Designing a nanobody against a PepSY-containing protein from Saccharophagus degradans

Target sequence: MKTLTLLVSMGALCISLQTMAENHKVGATLNKKQALPISEIPANVLAAIKPLAPDLAIAQAEKEWKHGNVYIDVEGTLPNGQEIEFDLLQTGNTWQVVEVQRDLMWEATPQNVRDALVADSPKFKAKRIIESVQHGQNITVYEFYSVDADGKESRKEVKVEAGKAEVLQKEWQH

Starting nanobody sequence: QVQLVESGGGLVQAGGSLRLSCAASGSIYGAVLIGWYRQAPGKQRELVAAIINDDELKYADSVKGRFTLSRDNAKNTVYLQMNSLKPEDTAVYYCNVYKRGSYWGQGTQVTVSS

Co-folded model of the target and the binder:
Amino acid sequence: MKTLTLLVSMGALCISLQTMAENHKVGATLNKKQALPISEIPANVLAAIKPLAPDLAIAQAEKEWKHGNVYIDVEGTLPNGQEIEFDLLQTGNTWQVVEVQRDLMWEATPQNVRDALVADSPKFKAKRIIESVQHGQNITVYEFYSVDADGKESRKEVKVEAGKAEVLQKEWQH
Amino acid sequence: QVQLVESGGGLVQAGGSLRLSCAASGSIYGAVLIGWYRQAPGKQRELVAAIINDDELKYADSVKGRFTLSRDNAKNTVYLQMNSLKPEDTAVYYCNVYKRGSYWGQGTQVTVSS
Repeated sequence: MKTLTLLVSMGALCISLQTMAENHKVGATLNKKQALPISEIPANVLAAIKPLAPDLAIAQAEKEWKHGNVYIDVEGTLPNGQEIEFDLLQTGNTWQVVEVQRDLMWEATPQNVRDALVADSPKFKAKRIIESVQHGQNITVYEFYSVDADGKESRKEVKVEAGKAEVLQKEWQH
Repeated sequence: QVQLVESGGGLVQAGGSLRLSCAASGSIYGAVLIGWYRQAPGKQRELVAAIINDDELKYADSVKGRFTLSRDNAKNTVYLQMNSLKPEDTAVYYCNVYKRGSYWGQGTQVTVSS
């Protein structure tokens, strides 16, 4: 879900071509991601995922340090072929699922969400849709991705809270 | 995160061929765009060839019929076969994947001498 712009931390912020010749570090707290071999995923991370996706075929994992917190992100596929990601936050000695993200087809996207997007951006043609459930919260964010004929990227987000769909003016902070 | 590493660039005579490869560190399946851009000196970066939404092949008009985009999902690798190269194809070629974010390789130089 996060927009990986080309640059932050760089990295975390994007951009283009503001040259990186100066080698500046971003901010006081450095956010960092690191691939995590599947064999090194902690057992209690796997145990937290199991009730939500007992048949998950894990494809990859990452460890992430962000805003003073430690996360493990586990990505894989369900038996029906659907891609899904679980983001877990470390709390003391435990890991808690805080976000579940999966790909959706337009037809499987809730009607109120589709209606909100079409009303806000009637020419937007979604090529990829990600449902991001903020686990333990009553919020779901739907991310819509598109590219035009020249490869220009665009993105929209719709938040559902208490059954109400709202197109976001700023990217959802995860 | 997806990291992309290009290879296969070099110097070639006009009319020759090169095959560019882009190896990805993670899955590229399901990406909104997987493809190649190029940038010649003093020019803006332009789309050369892409797979959009896993099924639509798109080529710049200047390369249609000469370049072929393909991929090997088992190897997480994207290829650009470039035939009948012209001096105008001289540029740095970049691999790009747009999935949840936009990921770029470091670029590989292609130089076509007349």

The target came from a Saccharophagus degradans protein annotated as propeptide, PepSY and peptidase M4. Residues are numbered sequentially along each chain, without an antibody numbering scheme. All structures and binding outcomes described here were computed, and none was measured in an experiment.

The site lay mostly on the target's strands. It included the basic pair K127 and R128, a less polar patch made of I130, Y145 and V147, and acidic residues such as E83, D103, E143 and E153. In the starting model, the binder's CDR1 rested V32 and L33 against target V147, while CDR2 met target K127. CDR3 contributed Y98, K99, R100 and S102, and the binder's framework residues Y37 and L47 reached target G151 and D150, respectively. Each variant was built on the current lead and compared with it, beginning with the starting sequence.

The first variant combined G to D at position 30 with G to R at position 101, and its predicted binding was weaker. Binder G30, in CDR1, had only grazed target R128, and binder G101, in CDR3, had made no lasting contact. The variant could not be placed on the target with confidence, so its new contacts were unknown. Replacing glycines can restrict a loop's shape, and both mutations added charge, but neither could be singled out. The starting sequence remained the current lead.

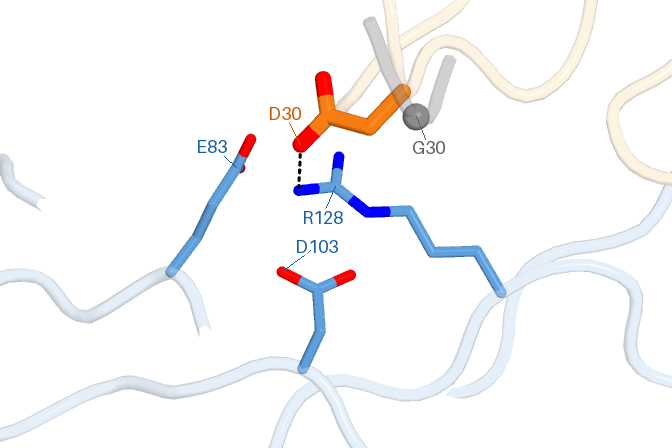
The G to D mutation at binder position 30 near target E83, D103 and R128, with the old side chain in gray, the new one in orange and target residues in blue. In every panel, a dashed line is a polar contact in that particular model; the text follows the consensus of the predictions, so the two can differ.

Changing V to M at position 32 together with N to Q at position 96 was disfavored by the calculation. Binder V32 had nestled among target K127, R128, S146 and V147, whereas N96, in CDR3, had only brushed target E153. Again, no reliable pose emerged. A long methionine may have fitted poorly where a compact valine had sat, although the second mutation left that uncertain. Both were dropped.

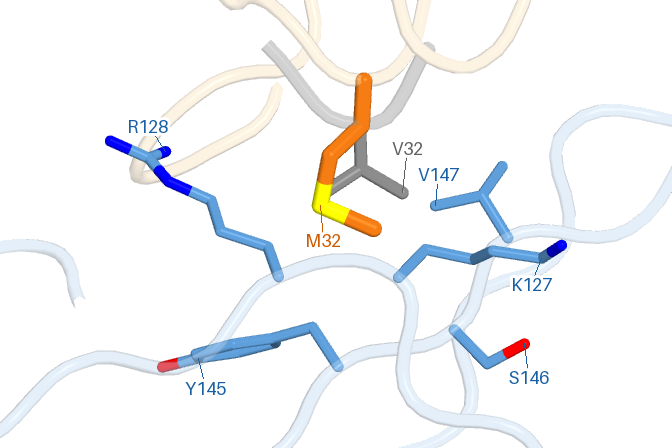
The V to M mutation at binder position 32, with target K127, R128, Y145, S146 and V147.

Next came R to Y at position 100, and the predicted effect was strongly negative. Binder R100 had formed a salt bridge with target E85, hydrogen-bonded to target Q101 and lain against I130, despite the like charge of target R128 nearby. With tyrosine, the model found no convincing arrangement. An aromatic ring can cover a hydrophobic surface, but it lacks arginine's charge and flexible reach, which probably mattered here. The current lead kept R100.

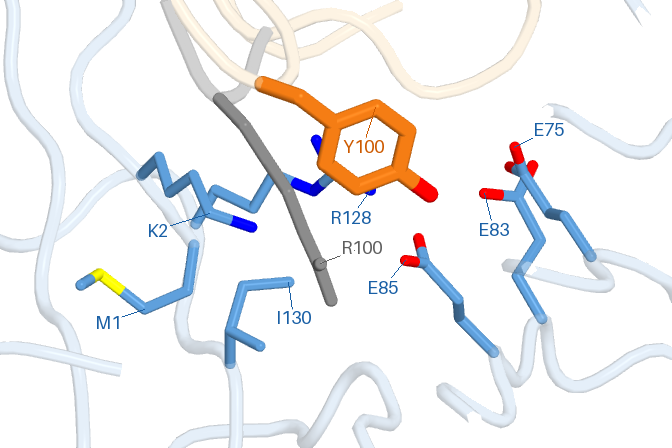
The R to Y mutation at binder position 100, laid onto the earlier design's pose, with target residues including E85, R128 and I130.

A variant with I to T at position 52 was superior by the score. In CDR2, I52 had touched both target K127 and V147, while the smaller, more polar threonine kept only the K127 contact. Elsewhere in the loop, binder D54 gained a salt bridge with target K127. Trimming position 52 may have allowed those opposite charges to meet, repaying the lost hydrophobic contact. This variant became the current lead.

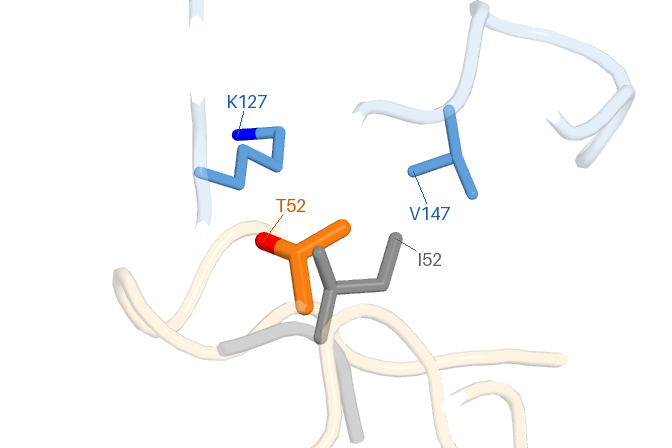
The I to T mutation at binder position 52, with target K127 and V147.

Pairing Y to F at position 98 with R to N at position 100 was predicted to be very harmful. In the current lead, binder Y98 lay against target Y145, V147 and E153 and hydrogen-bonded to the backbone of S154. Binder R100 now made its salt bridge with target E143, kept its bond to Q101 and rested on I130 and Y145. The variant yielded no trustworthy pose. It had lost a hydroxyl at one position and a long, charged side chain at the other, and this comparison alone could not separate the two. Neither mutation was kept.

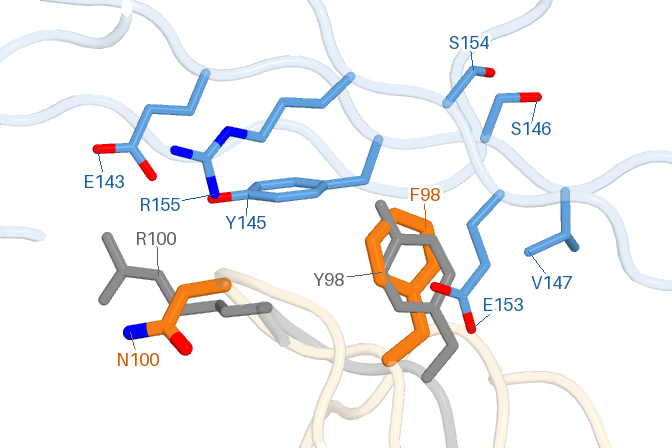
The Y to F mutation at binder position 98 and R to N at position 100, with target residues including E143, Y145, V147 and E153.

With S to T at position 27 and Y to W at position 98, predicted binding was much weaker. Binder S27, in CDR1, had been at the fringe of the interface, only just reaching target E83, while Y98 had lain across Y145, V147 and E153. The modelled placement was too uncertain to show new contacts. Tryptophan's larger double ring was a plausible source of crowding, but it was never tested alone. The pair was discarded.

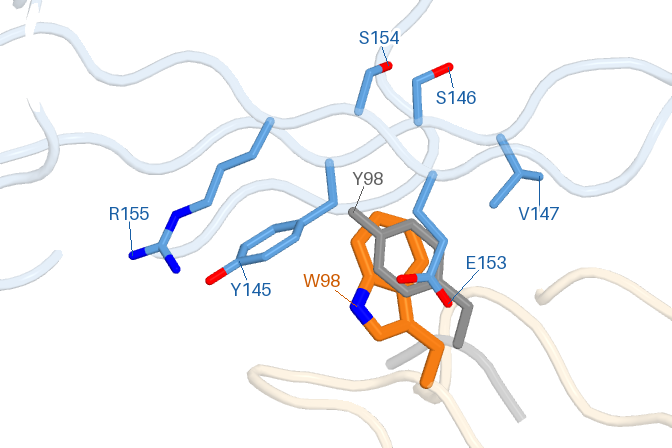
The Y to W mutation at binder position 98, with target Y145, V147, E153 and S154 among the residues drawn.

On its own, Y to F at position 98 was predicted to be harmless, leaving the result about level. Phenylalanine preserved the ring's contacts with target Y145, V147 and E153 but lost the hydrogen bond to S154, and binder K99 gained a salt bridge with target E75. The ring therefore seemed to matter more than its hydroxyl. This also pointed to the asparagine at position 100 as the likely cause of the earlier pair's large drop. With no clear gain, the current lead retained Y98.

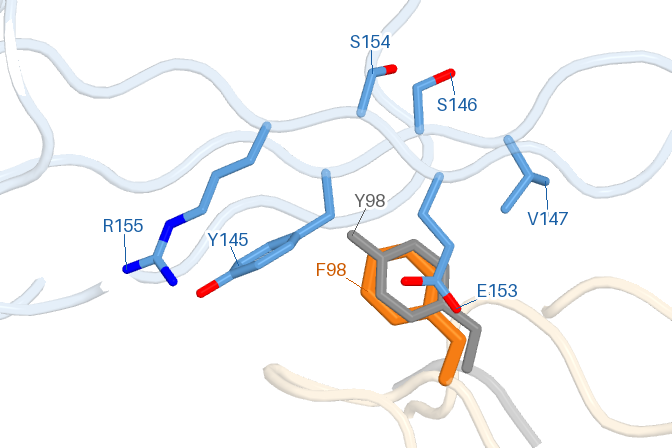
The Y to F mutation at binder position 98, with target residues including Y145, V147, E153 and S154.

The calculation strongly disfavored R to W at position 100. Arginine had linked target Q101 and E143 through its polar tip while lying on I130 and Y145, and the tryptophan variant had no dependable pose. Two aromatic residues and a short amide had now fared badly here. The common thread suggested a need for both length and positive charge, which neither bulk nor hydrogen bonding alone could supply. R100 stayed.

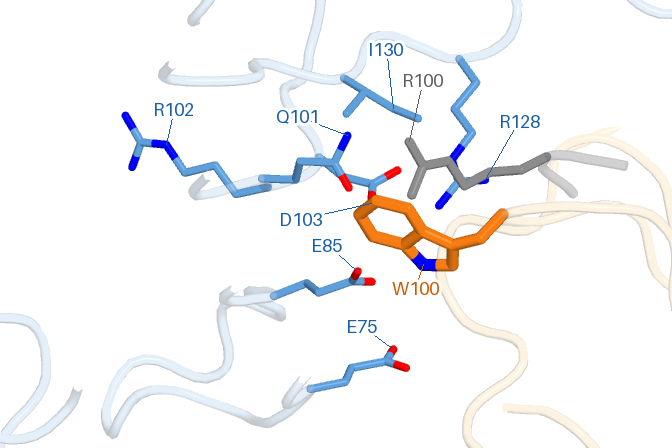
The R to W mutation at binder position 100, with target residues including E85, Q101, R128 and I130.

Another variant joined N to G at position 53 with Y to F at position 98, and it was far inferior by the score. Binder N53, in CDR2, had rested against target K127 and hydrogen-bonded to its backbone. Glycine hardly reached that residue, and the binder shifted on the target, although F98 kept the usual ring contacts. Because F98 alone had been neutral on the same lead, the loss most likely came from removing the asparagine, which may have held CDR2 in place. The variant was set aside.

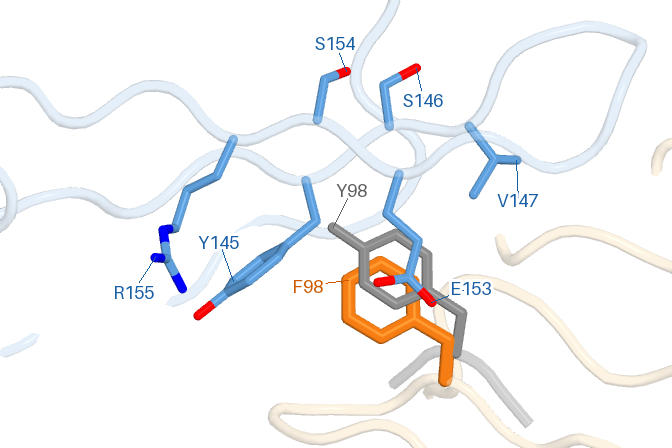
The Y to F mutation at binder position 98, shown with target residues including Y145, V147 and E153.

For G to K at position 30, the predicted effect was positive. Where glycine had merely skimmed target R128, lysine formed salt bridges with target E83 and D103 and also lay against D103. Binder T52 lost its packing on target K127, as did binder K99 on target R128, but the new charge pairing apparently outweighed both losses. An acidic neighborhood was also consistent with the earlier setback involving aspartate here, though that variant had carried a second mutation. K30 joined T52 in the current lead.

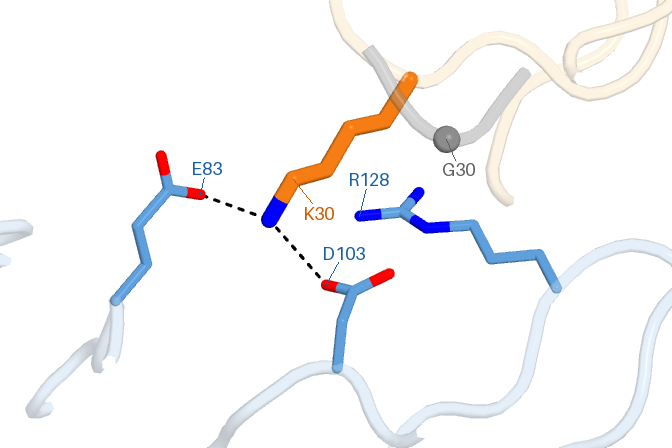
The G to K mutation at binder position 30, with target E83, D103 and R128.

Y to R at position 29, made alongside I to V at position 34, was favored by the calculation. Binder Y29 had touched and hydrogen-bonded to target E83, and arginine replaced this with a salt bridge, placing another positive CDR1 charge by the acidic patch. Position 34, also in CDR1, made no persistent target contact with either side chain. The salt bridge offered the more visible explanation, but valine could have adjusted the loop's support, so the credit belonged to the pair. Both mutations were carried forward.

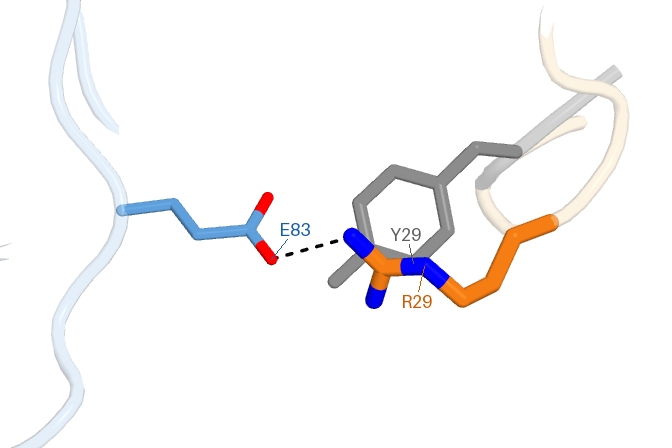
The Y to R mutation at binder position 29, with target E83.

After N to Q at position 53, predicted binding was weaker. The longer amide gave up asparagine's hold on target K127 and instead hydrogen-bonded to target D103 and leaned on R128. Binder K58 also lost a hydrogen bond to the backbone of target D148. Taken with the glycine variant, this suggested that asparagine had a suitable length for reaching the K127 backbone, and that new contacts elsewhere did not compensate. The current lead kept N53.

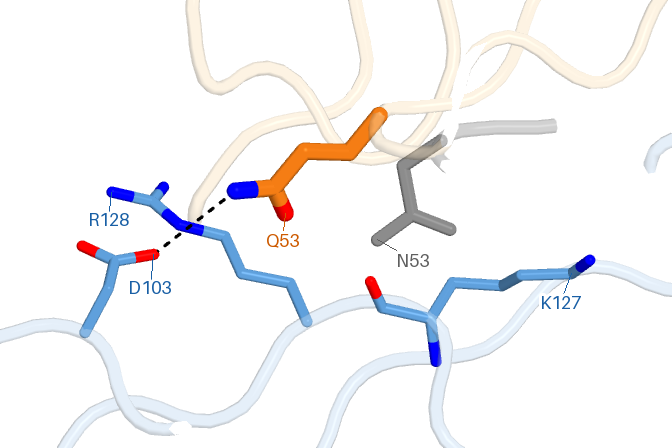
The N to Q mutation at binder position 53, with target D103, K127 and R128.

When Y to F at position 98 was tried on the updated lead, the predicted effect was neutral. As before, the ring stayed on target Y145, V147 and E153 while the bond to the S154 backbone disappeared. This time no new salt bridge accompanied it, strengthening the inference that the hydroxyl contributed little. Tyrosine remained in place.

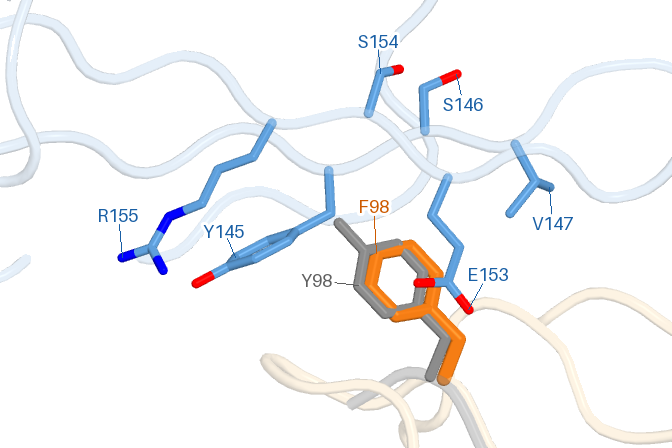
The Y to F mutation at binder position 98, with target Y145, V147, E153, S154 and their neighbors.

Substituting K to N at position 58 left predicted binding essentially unchanged. This CDR2 lysine had hydrogen-bonded to the backbone of target D148, whereas asparagine made only glancing contact with A149. The pose moved, and packing was lost between binder D54 and target K127 and between binder Y98 and target V147. The contacts did not explain why these losses cost so little. The mutation was not adopted.

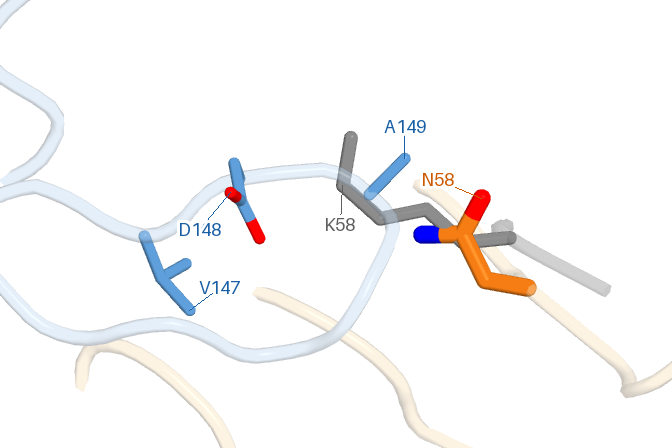
The K to N mutation at binder position 58, with target V147, D148 and A149.

D to A at position 54 was predicted to be harmful. Binder D54 had lain against target K127 and formed a salt bridge with it, while the short, uncharged alanine made no sustained contact. Neighboring N53 also stopped packing against that lysine. The result supported the idea that an acidic residue here helped secure CDR2, and that its salt bridge had contributed to the gain with T52. D54 was retained.

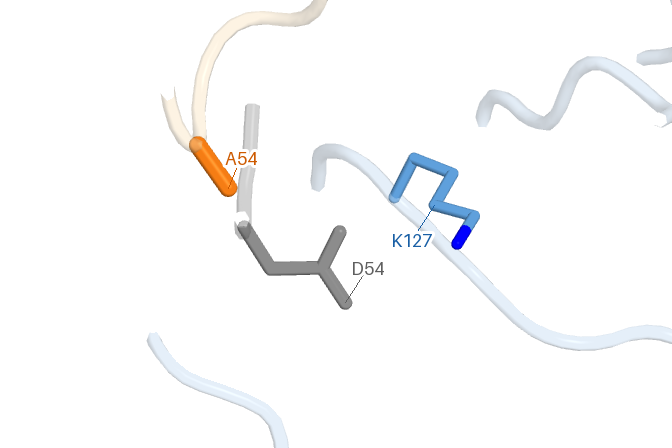
The D to A mutation at binder position 54, with target K127.

A variant carrying K to Q at position 30 and T to I at position 52 was predicted to bind much more weakly. Binder Q30 touched target E83 and hydrogen-bonded through its backbone to R128, but lysine's salt bridges with E83 and D103 were gone. Isoleucine restored packing on target K127 and V147, which threonine had been only grazing. Meanwhile the pose shifted, binder D54 lost its hold on K127, and binder K58 lost its bond to target D148. Both mutations removed residues that had been favored individually, so both may have contributed. The current lead was unchanged.

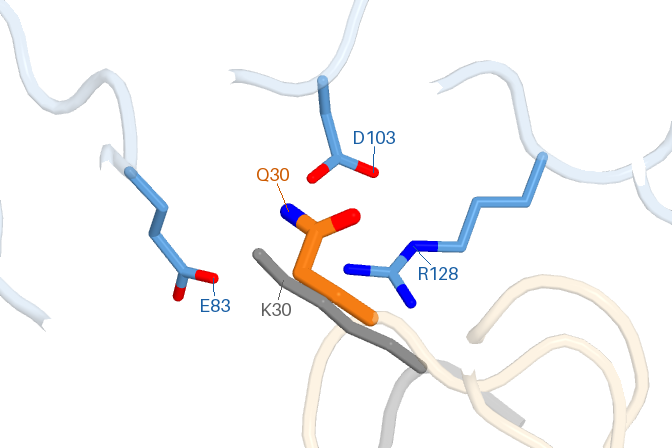
The K to Q mutation at binder position 30, with target E83, D103 and R128.

The mutation of Y to R at position 98 had a large negative predicted effect. Tyrosine had covered target Y145, V147 and E153, and with arginine the binder could no longer be positioned confidently. Although E153 might have seemed an inviting partner for a positive charge, the neutral phenylalanine variants suggested that this spot depended on a flat, largely hydrophobic ring. Y98 was kept.

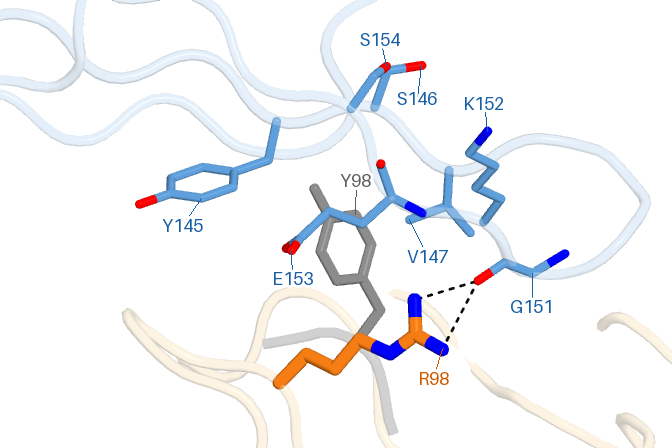
The Y to R mutation at binder position 98, with target residues including Y145, V147, E153 and S154.

The best design overall carried Y to R at position 29, G to K at position 30, I to V at position 34 and I to T at position 52. It was far superior to the start by the score, and its interface was predicted with confidence.

Final nanobody sequence: QVQLVESGGGLVQAGGSLRLSCAASGSIRKAVLVGWYRQAPGKQRELVAAITNDDELKYADSVKGRFTLSRDNAKNTVYLQMNSLKPEDTAVYYCNVYKRGSYWGQGTQVTVSS

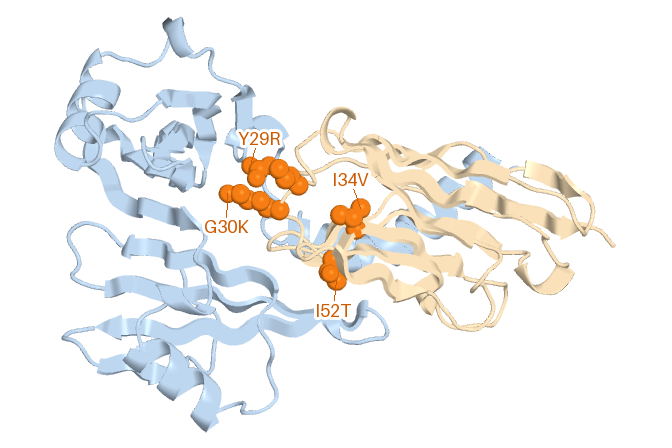
The whole final complex, with the target in pale blue, the binder in pale orange and the side chains that differ from the start as orange spheres.

For this target, the predictions favored matched charges around a compact hydrophobic contact. In CDR1, they favored lysine at binder position 30, facing target E83 and D103 despite the nearby R128. Arginine at position 29 also met E83, although it was only tested together with V34. In CDR2, they favored threonine over isoleucine at position 52, asparagine at 53 for the backbone of target K127, and aspartate at 54 for its charge. Binder E56 also paired with K127 in the final model but was never varied, while position 58 tolerated asparagine.

Around target Y145 and V147, the favored design kept the small hydrophobic V32 and a single aromatic ring, tyrosine or phenylalanine, at binder position 98. At position 100, only arginine fared well among the residues tried, spanning target Q101, I130, Y145 and E143. The calculations argued against aromatic or short neutral residues at 100, arginine at 98, glycine or glutamine at 53, and removal of the charge at 54. More tentatively, because the evidence came from paired mutations, they also discouraged acidic or neutral replacements for K30, methionine at 32 and tryptophan at 98.